# Mutating a minibinder against ribosomal protein bL9

Our target was the large ribosomal subunit protein bL9 from Actinomycetota.

Target sequence: MSAKLILTEDIAGLGYKGEVVEVAPGYARNYLIPRNKAVKATPRAIAHVQALKQAKLAEFLRLKSDAEQIATKLVGKMVVIAARASEAGNLYGSVGAKDVVEAVRRDTGFNLEEQHVVLETPIRQVGTFPITISPHEEVQFPITVDVYPAEEQ

Starting binder: MSEAEKDYLEAREAAFKLLEIVAKSYLKRARKGGSGFFSKEDIRRYVRLNKIVQAFLKKYREVIKTDNPESKEELRREYREQVEEVLG

Computed backbone of the complex, before any changes:
């Protein structure tokens, strides 16, 4: 005899979260269920899991569509950041992802998040720099950041 | 604004517009291909083009400052050749 369960987490050798599995009744009763690793695979529980999977997929696709709209508006755009620099073009400070987000908002009206700006090291010199924007794991595109020397007052 | 400064700003605006046009064409290619991503090759071309633009604008600003008339024409020709090499 076996017990039919839905896994609530990935379990090596048994299955992935959301899968329906058949296991020994003692394993279900004494280990999986008490430790919240699985629930009984009732028709209502199966329907609930399927609804959650569909909602998660719908959210993923909606977020992707939003990111693609951002890409359409921003791809290849030049954003300008004025920064204090030496005669040789070295910045006294640096330009980071926060500065890029602020420049994009100022120049285009779009609100990016810092984690969407792919910038591993701060910009420390004047010039033009290609910066990758990735507002979704399946959407990425370049912009150009122009760091221009500001005059001191 | 001086004539030289106006010349520089016009060259700068044209170069930035080129970068935008190229990036938009690569995005259109990515969408036609069904991926929604820029290809790694197209990203590398954009990076290379950006470096060409940066080098051109730096040199152009120097050339118009030093009043060196033949160098301006030669620099523009070199720039066009480099752009065509990347885009062709």
């Amino acid at each position: 005899m076996s017990a039919k369960l839905i896994l609530t987490e990935d379990i090596a050798g048994l299955g992935y979260k959301g899968e329906v599995v058949e296991v020994a009744p003692g394993y279900a009763r004494n280990y999986l269920i008490p430790r919240n690793k699985a629930v009984k695979a009732t028709p209502r529980a199966i329907a609930h899991v399927q609804a959650l999977k569909q909602a998660k997929l719908a959210e993923f696709l909606r977020l992707k569509s939003d990111a693609e709209q951002i890409a359409t508006k921003l791809v290849g755009k030049m954003v300008v950041i004025a920064a204090r620099a030496s005669e040789a073009g070295n910045l006294y400070g640096s330009v980071g992802a926060k500065d890029v987000v602020e420049a994009v908002r100022r120049d285009t009206g779009f609100n990016l998040e810092e984690q969407h700006v792919v910038l591993e090291t701060p910009i420390r010199q004047v010039g033009t720099f290609p910066i990758t924007i990735s507002p979704h794991e399946e959407v990425q595109f370049p912009i150009t950041v122009d760091v221009y020397p500001a005059e001191e007052q | 604004m001086s004539e030289a400064e106006k010349d520089y700003l016009e060259a700068r605006e044209a170069a930035f517009k080129l970068l935008e046009i190229v990036a938009k064409s690569y995005l259109k290619r990515a969408r036609k291909g069904g991926s929604g991503f820029f290809s790694k090759e197209d990203i590398r071309r954009y990076v290379r083009l950006n470096k060409i633009v940066q080098a051109f604008l730096k040199k152009y600003r120097e050339v118009i400052k030093t009043d060196n008339p033949e160098s301006k024409e030669e620099l523009r020709r070199e720039y066009r050749e480099q752009v065509e090499e990347v885009l062709g």

Every structure and binding outcome here was computed, with no laboratory measurement behind it.

## 1. Tyrosine 46 to glutamate

With tyrosine 46 to glutamate, in the binder's second helix, the predicted hold on the target was weaker. An aromatic ring had given way to a negative charge. Neither this variant nor the starting design could be placed reliably on the target, so contacts offered no explanation. The starting design remained our reference, the best so far.

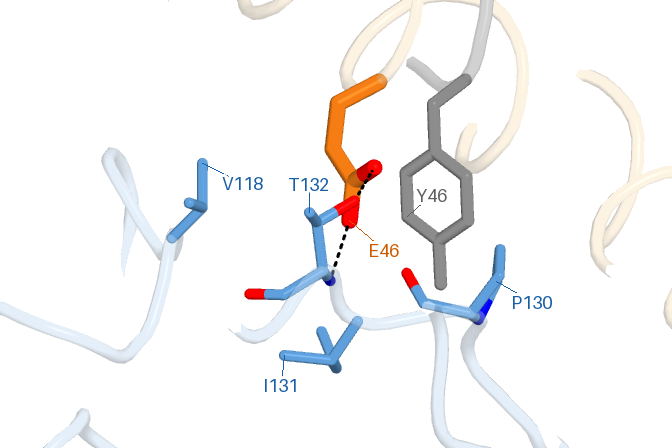
Tyrosine 46 to glutamate near target Pro130 and Thr132, with the old binder overlaid on the new pose, the old side chain gray, the new one orange and target residues blue. In every panel, a dashed line is a polar contact in that particular model; only those that persist from model to model count as bonds in the text.

## 2. Glutamate 20 to tyrosine

Checked in silico, glutamate 20 to tyrosine looked like a downgrade. This mutation removed a negative charge from the first helix, but the pose stayed too uncertain to tell us why that might matter.

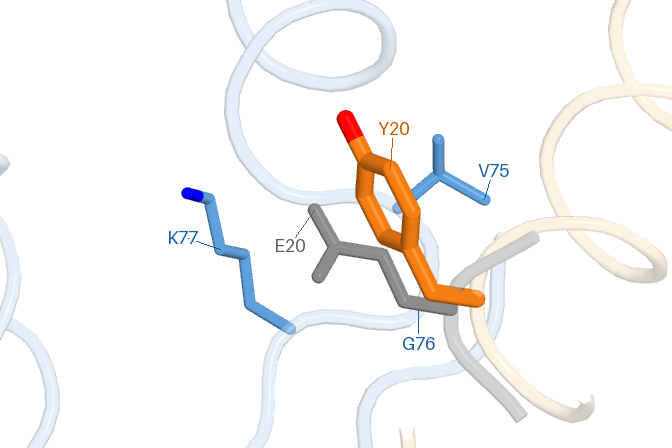
Glutamate 20 to tyrosine, with target Val75, Gly76 and Lys77.

## 3. Asparagine 50 to alanine

Asparagine 50 to alanine was expected to leave the complex about as stable as before. Trimming this polar side chain from the second helix revealed no dependable contacts, and the reference stood.

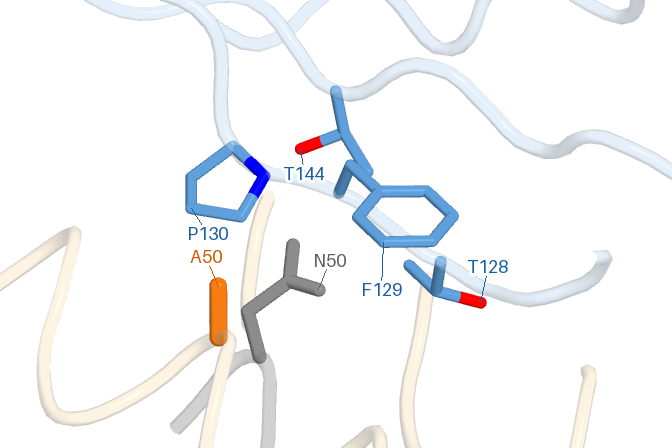
Asparagine 50 to alanine, with target Pro130 and Thr144.

## 4. Arginine 31 to tyrosine

When arginine 31 became tyrosine, in the first helix, predicted binding stayed about the same. This time, though, we had a pose to read. Tyr31 rested against the target's Glu68 and hydrogen-bonded to its backbone and to Thr72. Those contacts brought no clear advantage, so the mutation was not kept.

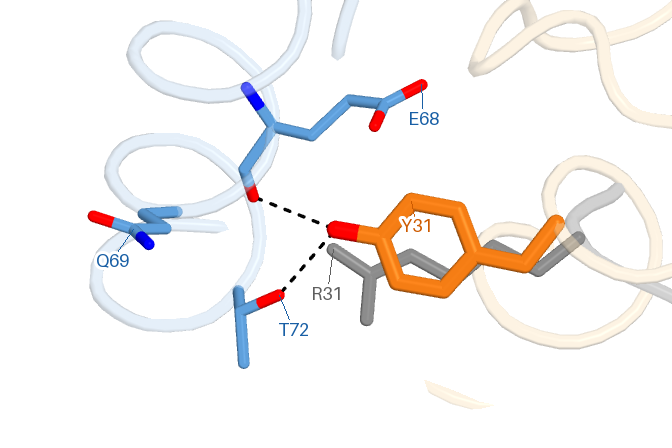
Arginine 31 to tyrosine, with target Glu68, Gln69 and Thr72.

## 5. Arginine 31 to serine

In the arginine 31 to serine variant, the modelled hold on the target was essentially unchanged. The binder's placement was unresolved, as in the reference, and losing the long, positive side chain had no evident cost.

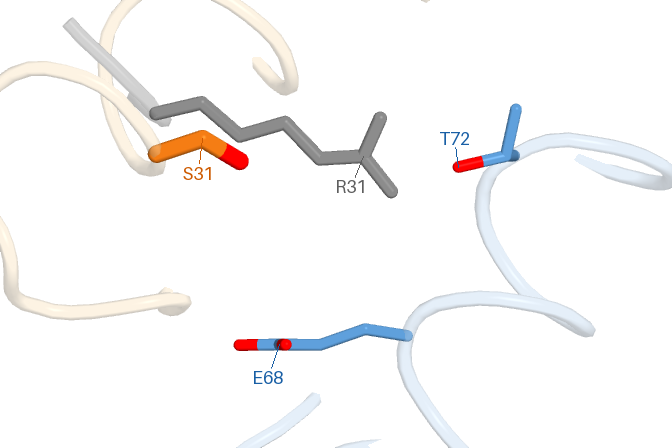
Arginine 31 to serine, with target Glu68 and Thr72.

## 6. Tyrosine 46 to aspartate

Tyrosine 46 to aspartate came out of the calculation as a poorer binder. Again we had no trustworthy contacts. But both acidic replacements had now lost ground, suggesting that this position needed its ring, disliked negative charge, or both.

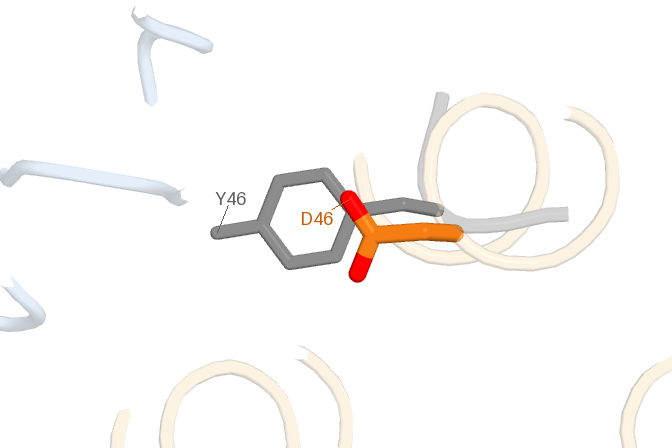
Tyrosine 46 to aspartate, with the old binder overlaid on the new pose and no target residue close enough to draw.

## 7. Alanine 23 to isoleucine

We could expect little change in the complex from alanine 23 to isoleucine, according to the model. Extra hydrophobic bulk in the first helix seemed tolerable, although it did not settle where the binder sat.

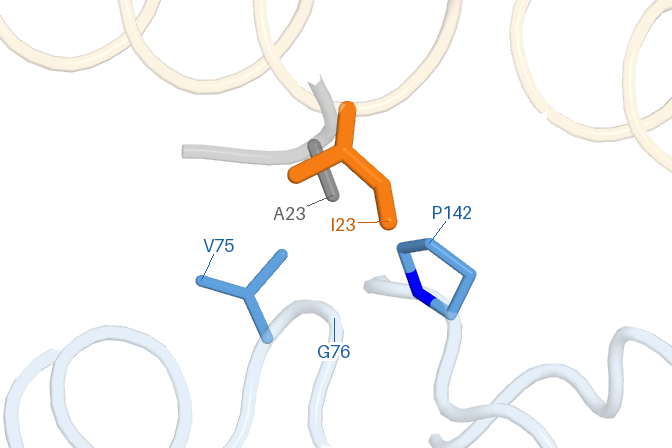
Alanine 23 to isoleucine, with target Val75, Gly76 and Pro142.

## 8. Arginine 31 to glutamine

With arginine 31 changed to glutamine, computed binding stayed roughly level, and the pose remained uncertain. Aromatic, small and amide side chains had all matched arginine, so position 31 apparently contributed little in this design.

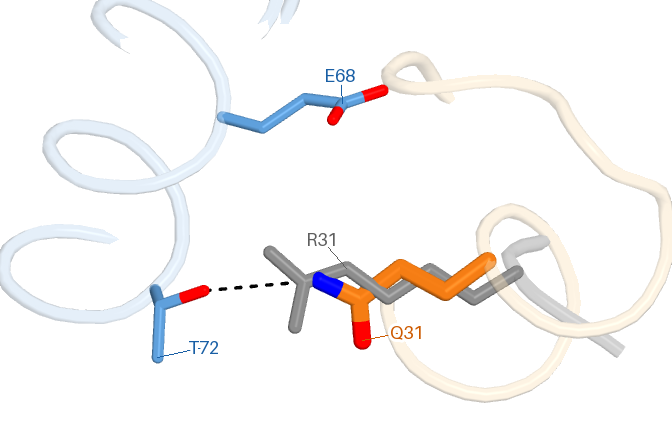
Arginine 31 to glutamine, with target Glu68 and Thr72.

## 9. Tyrosine 46 to tryptophan

The tyrosine 46 to tryptophan variant was predicted to hold the target about as well as the reference. No reliable contacts emerged. Still, another aromatic residue was tolerated where the acids were not, hinting at a need for a large, uncharged surface. Tyrosine stayed.

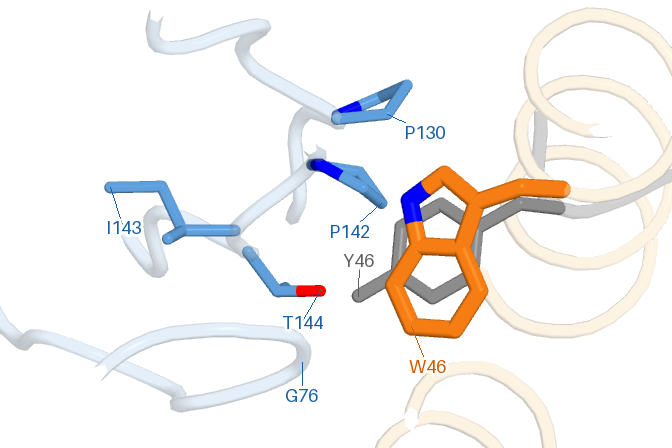
Tyrosine 46 to tryptophan, with target Pro130, Pro142, Ile143 and Thr144.

## 10. Phenylalanine 38 to proline

In silico, phenylalanine 38 to proline looked like a step down. This residue lay in the loop between the binder's first two helices. Proline restricts the backbone and lacks an amide hydrogen to donate, either of which might have hurt, but we had no credible pose to check.

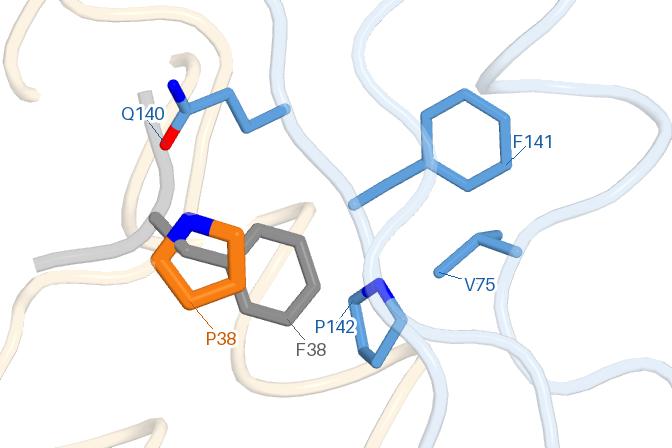
Phenylalanine 38 to proline, with target Gln140, Phe141 and Pro142.

## 11. Phenylalanine 38 to isoleucine

Phenylalanine 38 to isoleucine was expected to strengthen the complex greatly. The previously unplaced binder now had a defined position, with Ile38 nestled against the target's Phe141 and Pro142. Why might isoleucine suit this hydrophobic strand? Probably its compact, branched shape fitted better than a broad ring, while leaving the backbone freer than proline did. This variant became the reference.

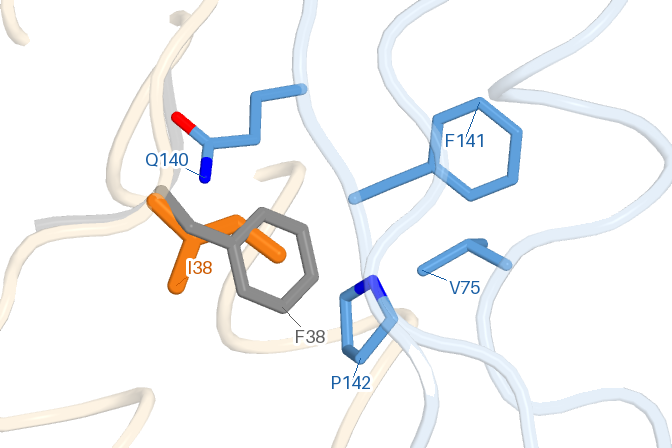
Phenylalanine 38 to isoleucine, with target Val75, Phe141 and Pro142.

## 12. Glutamate 70 to proline

On introducing glutamate 70 to proline, in the third helix, predicted binding barely moved. Neither residue touched the target consistently. Elsewhere, the binder's Phe37 lost contact with target Glu137, and its Ile38 with target Pro142, apparently at little cost. We stayed with the reference.

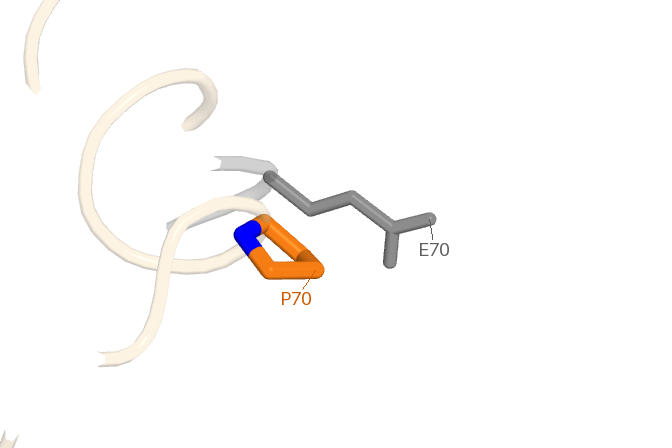
Glutamate 70 to proline, with no target residue close enough to draw.

## 13. Isoleucine 38 to serine

In the isoleucine 38 to serine variant, the computed hold was much weaker. Isoleucine had leaned on the target's Phe141 and Pro142, whereas with serine the whole pose became uncertain. A small, polar side chain presumably could not cover that hydrophobic patch.

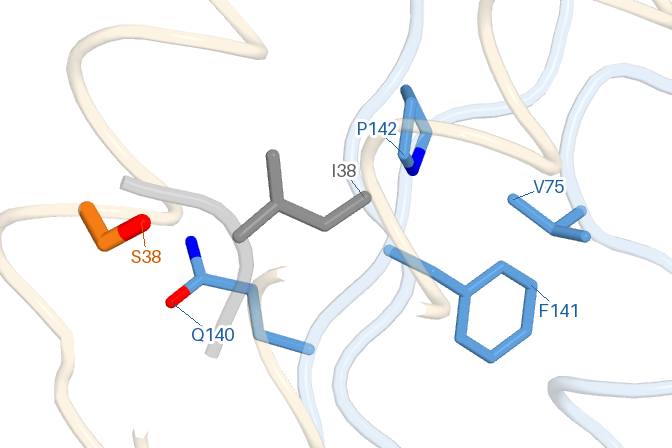
Isoleucine 38 to serine, overlaid on the earlier design's pose, with target Phe141 and Pro142.

## 14. Glutamate 20 to lysine

Put through the calculation, glutamate 20 to lysine looked like a downgrade. Glu20 had lain against the target's Gly76 and Lys77, forming a salt bridge with the latter. Lys20 still touched Gly76 but brought its positive charge close to Lys77. Attraction had likely become repulsion, and the earlier tyrosine result also fitted a preference for an acid here. Glutamate stayed.

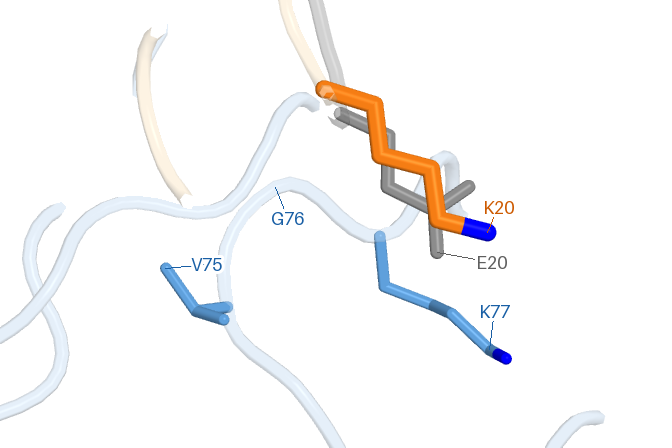
Glutamate 20 to lysine, with target Gly76 and Lys77.

## 15. Alanine 23 to lysine

Alanine 23 to lysine was expected to weaken the complex severely. Ala23 had sat against the target's Val75, and with lysine the binder could no longer be placed reliably. Isoleucine had been tolerated, albeit in the starting design, so the likelier problem was a long, charged side chain at a nonpolar contact, more than bulk alone. Alanine stayed.

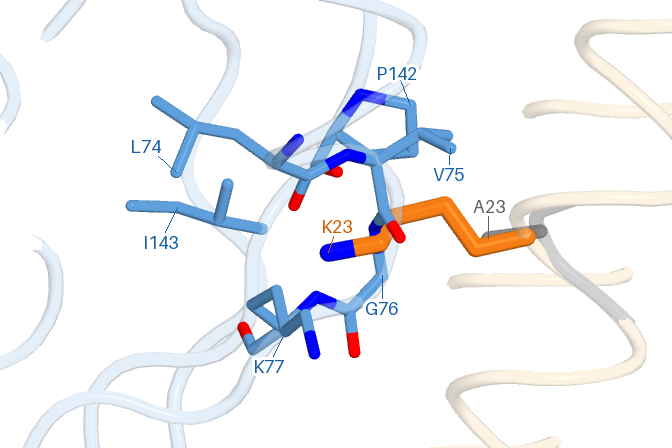
Alanine 23 to lysine, overlaid on the earlier design's pose, with target Val75, Lys77 and Pro142.

## 16. Glycine 36 to phenylalanine

With glycine 36 changed to phenylalanine, in the binder's loop, predicted binding improved greatly. Gly36 had offered only a backbone hydrogen bond to the backbone of target Gln140. Phe36 kept that bond and laid its ring against target Glu68 and Val139.

The rest of the interface adjusted too. The binder's Ile38 gained backbone hydrogen bonding with target Gln140, and its Tyr46 met target Ile143. Meanwhile, binder Leu27 left target Ala71, and binder Arg31 lost its hydrogen bonds to the target's Glu68 backbone and Thr72. The ring probably filled vacant space and seated the loop more firmly, outweighing those losses. This mutation was kept.

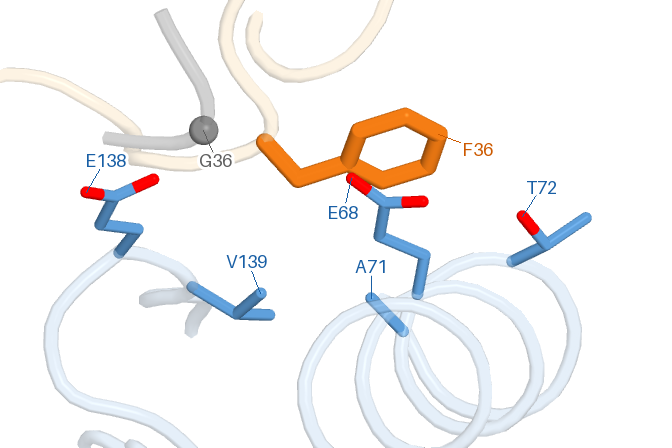
Glycine 36 to phenylalanine, with target Glu68, Ala71, Thr72 and Val139.

## What this target favored

The best design combined phenylalanine 38 to isoleucine with glycine 36 to phenylalanine, and was predicted to bind far better than the start, with a confidently modelled interface.

Final binder: MSEAEKDYLEAREAAFKLLEIVAKSYLKRARKGGSFFISKEDIRRYVRLNKIVQAFLKKYREVIKTDNPESKEELRREYREQVEEVLG

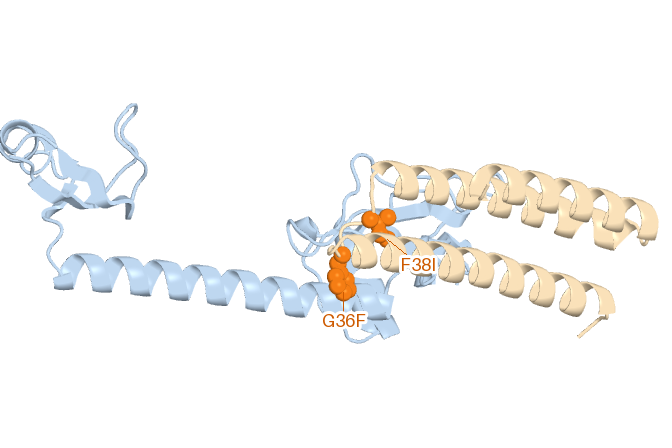
The final complex, with the target pale blue, the binder pale orange and the side chains that differ from the start as orange spheres.

So what should we take away? Above all, the predictions favored a hydrophobic binder loop lying along target residues 138 to 141, with backbone hydrogen bonds to Gln140. They preferred an aromatic ring at binder position 36 and a branched aliphatic side chain at 38, with Phe37 adding contacts between them.

In the first helix, they favored an acid at 20, facing target Lys77, and a nonpolar residue at 23, against Val75. Binder Phe16 also covered target Met78 and Thr128, and Arg12 formed a salt bridge with target Asp146, though neither was varied.

In the second helix, they favored an aromatic residue at 46, where tyrosine lay against target Pro130, Pro142 and Ile143 and hydrogen-bonded to Thr144. Binder Asn50 also bonded to Thr144, but had seemed dispensable in the starting design, and position 31 had been similarly forgiving.

The choices the predictions argued against were acids at 46, lysine or tyrosine at 20, lysine at 23, and proline, serine or the original phenylalanine at 38.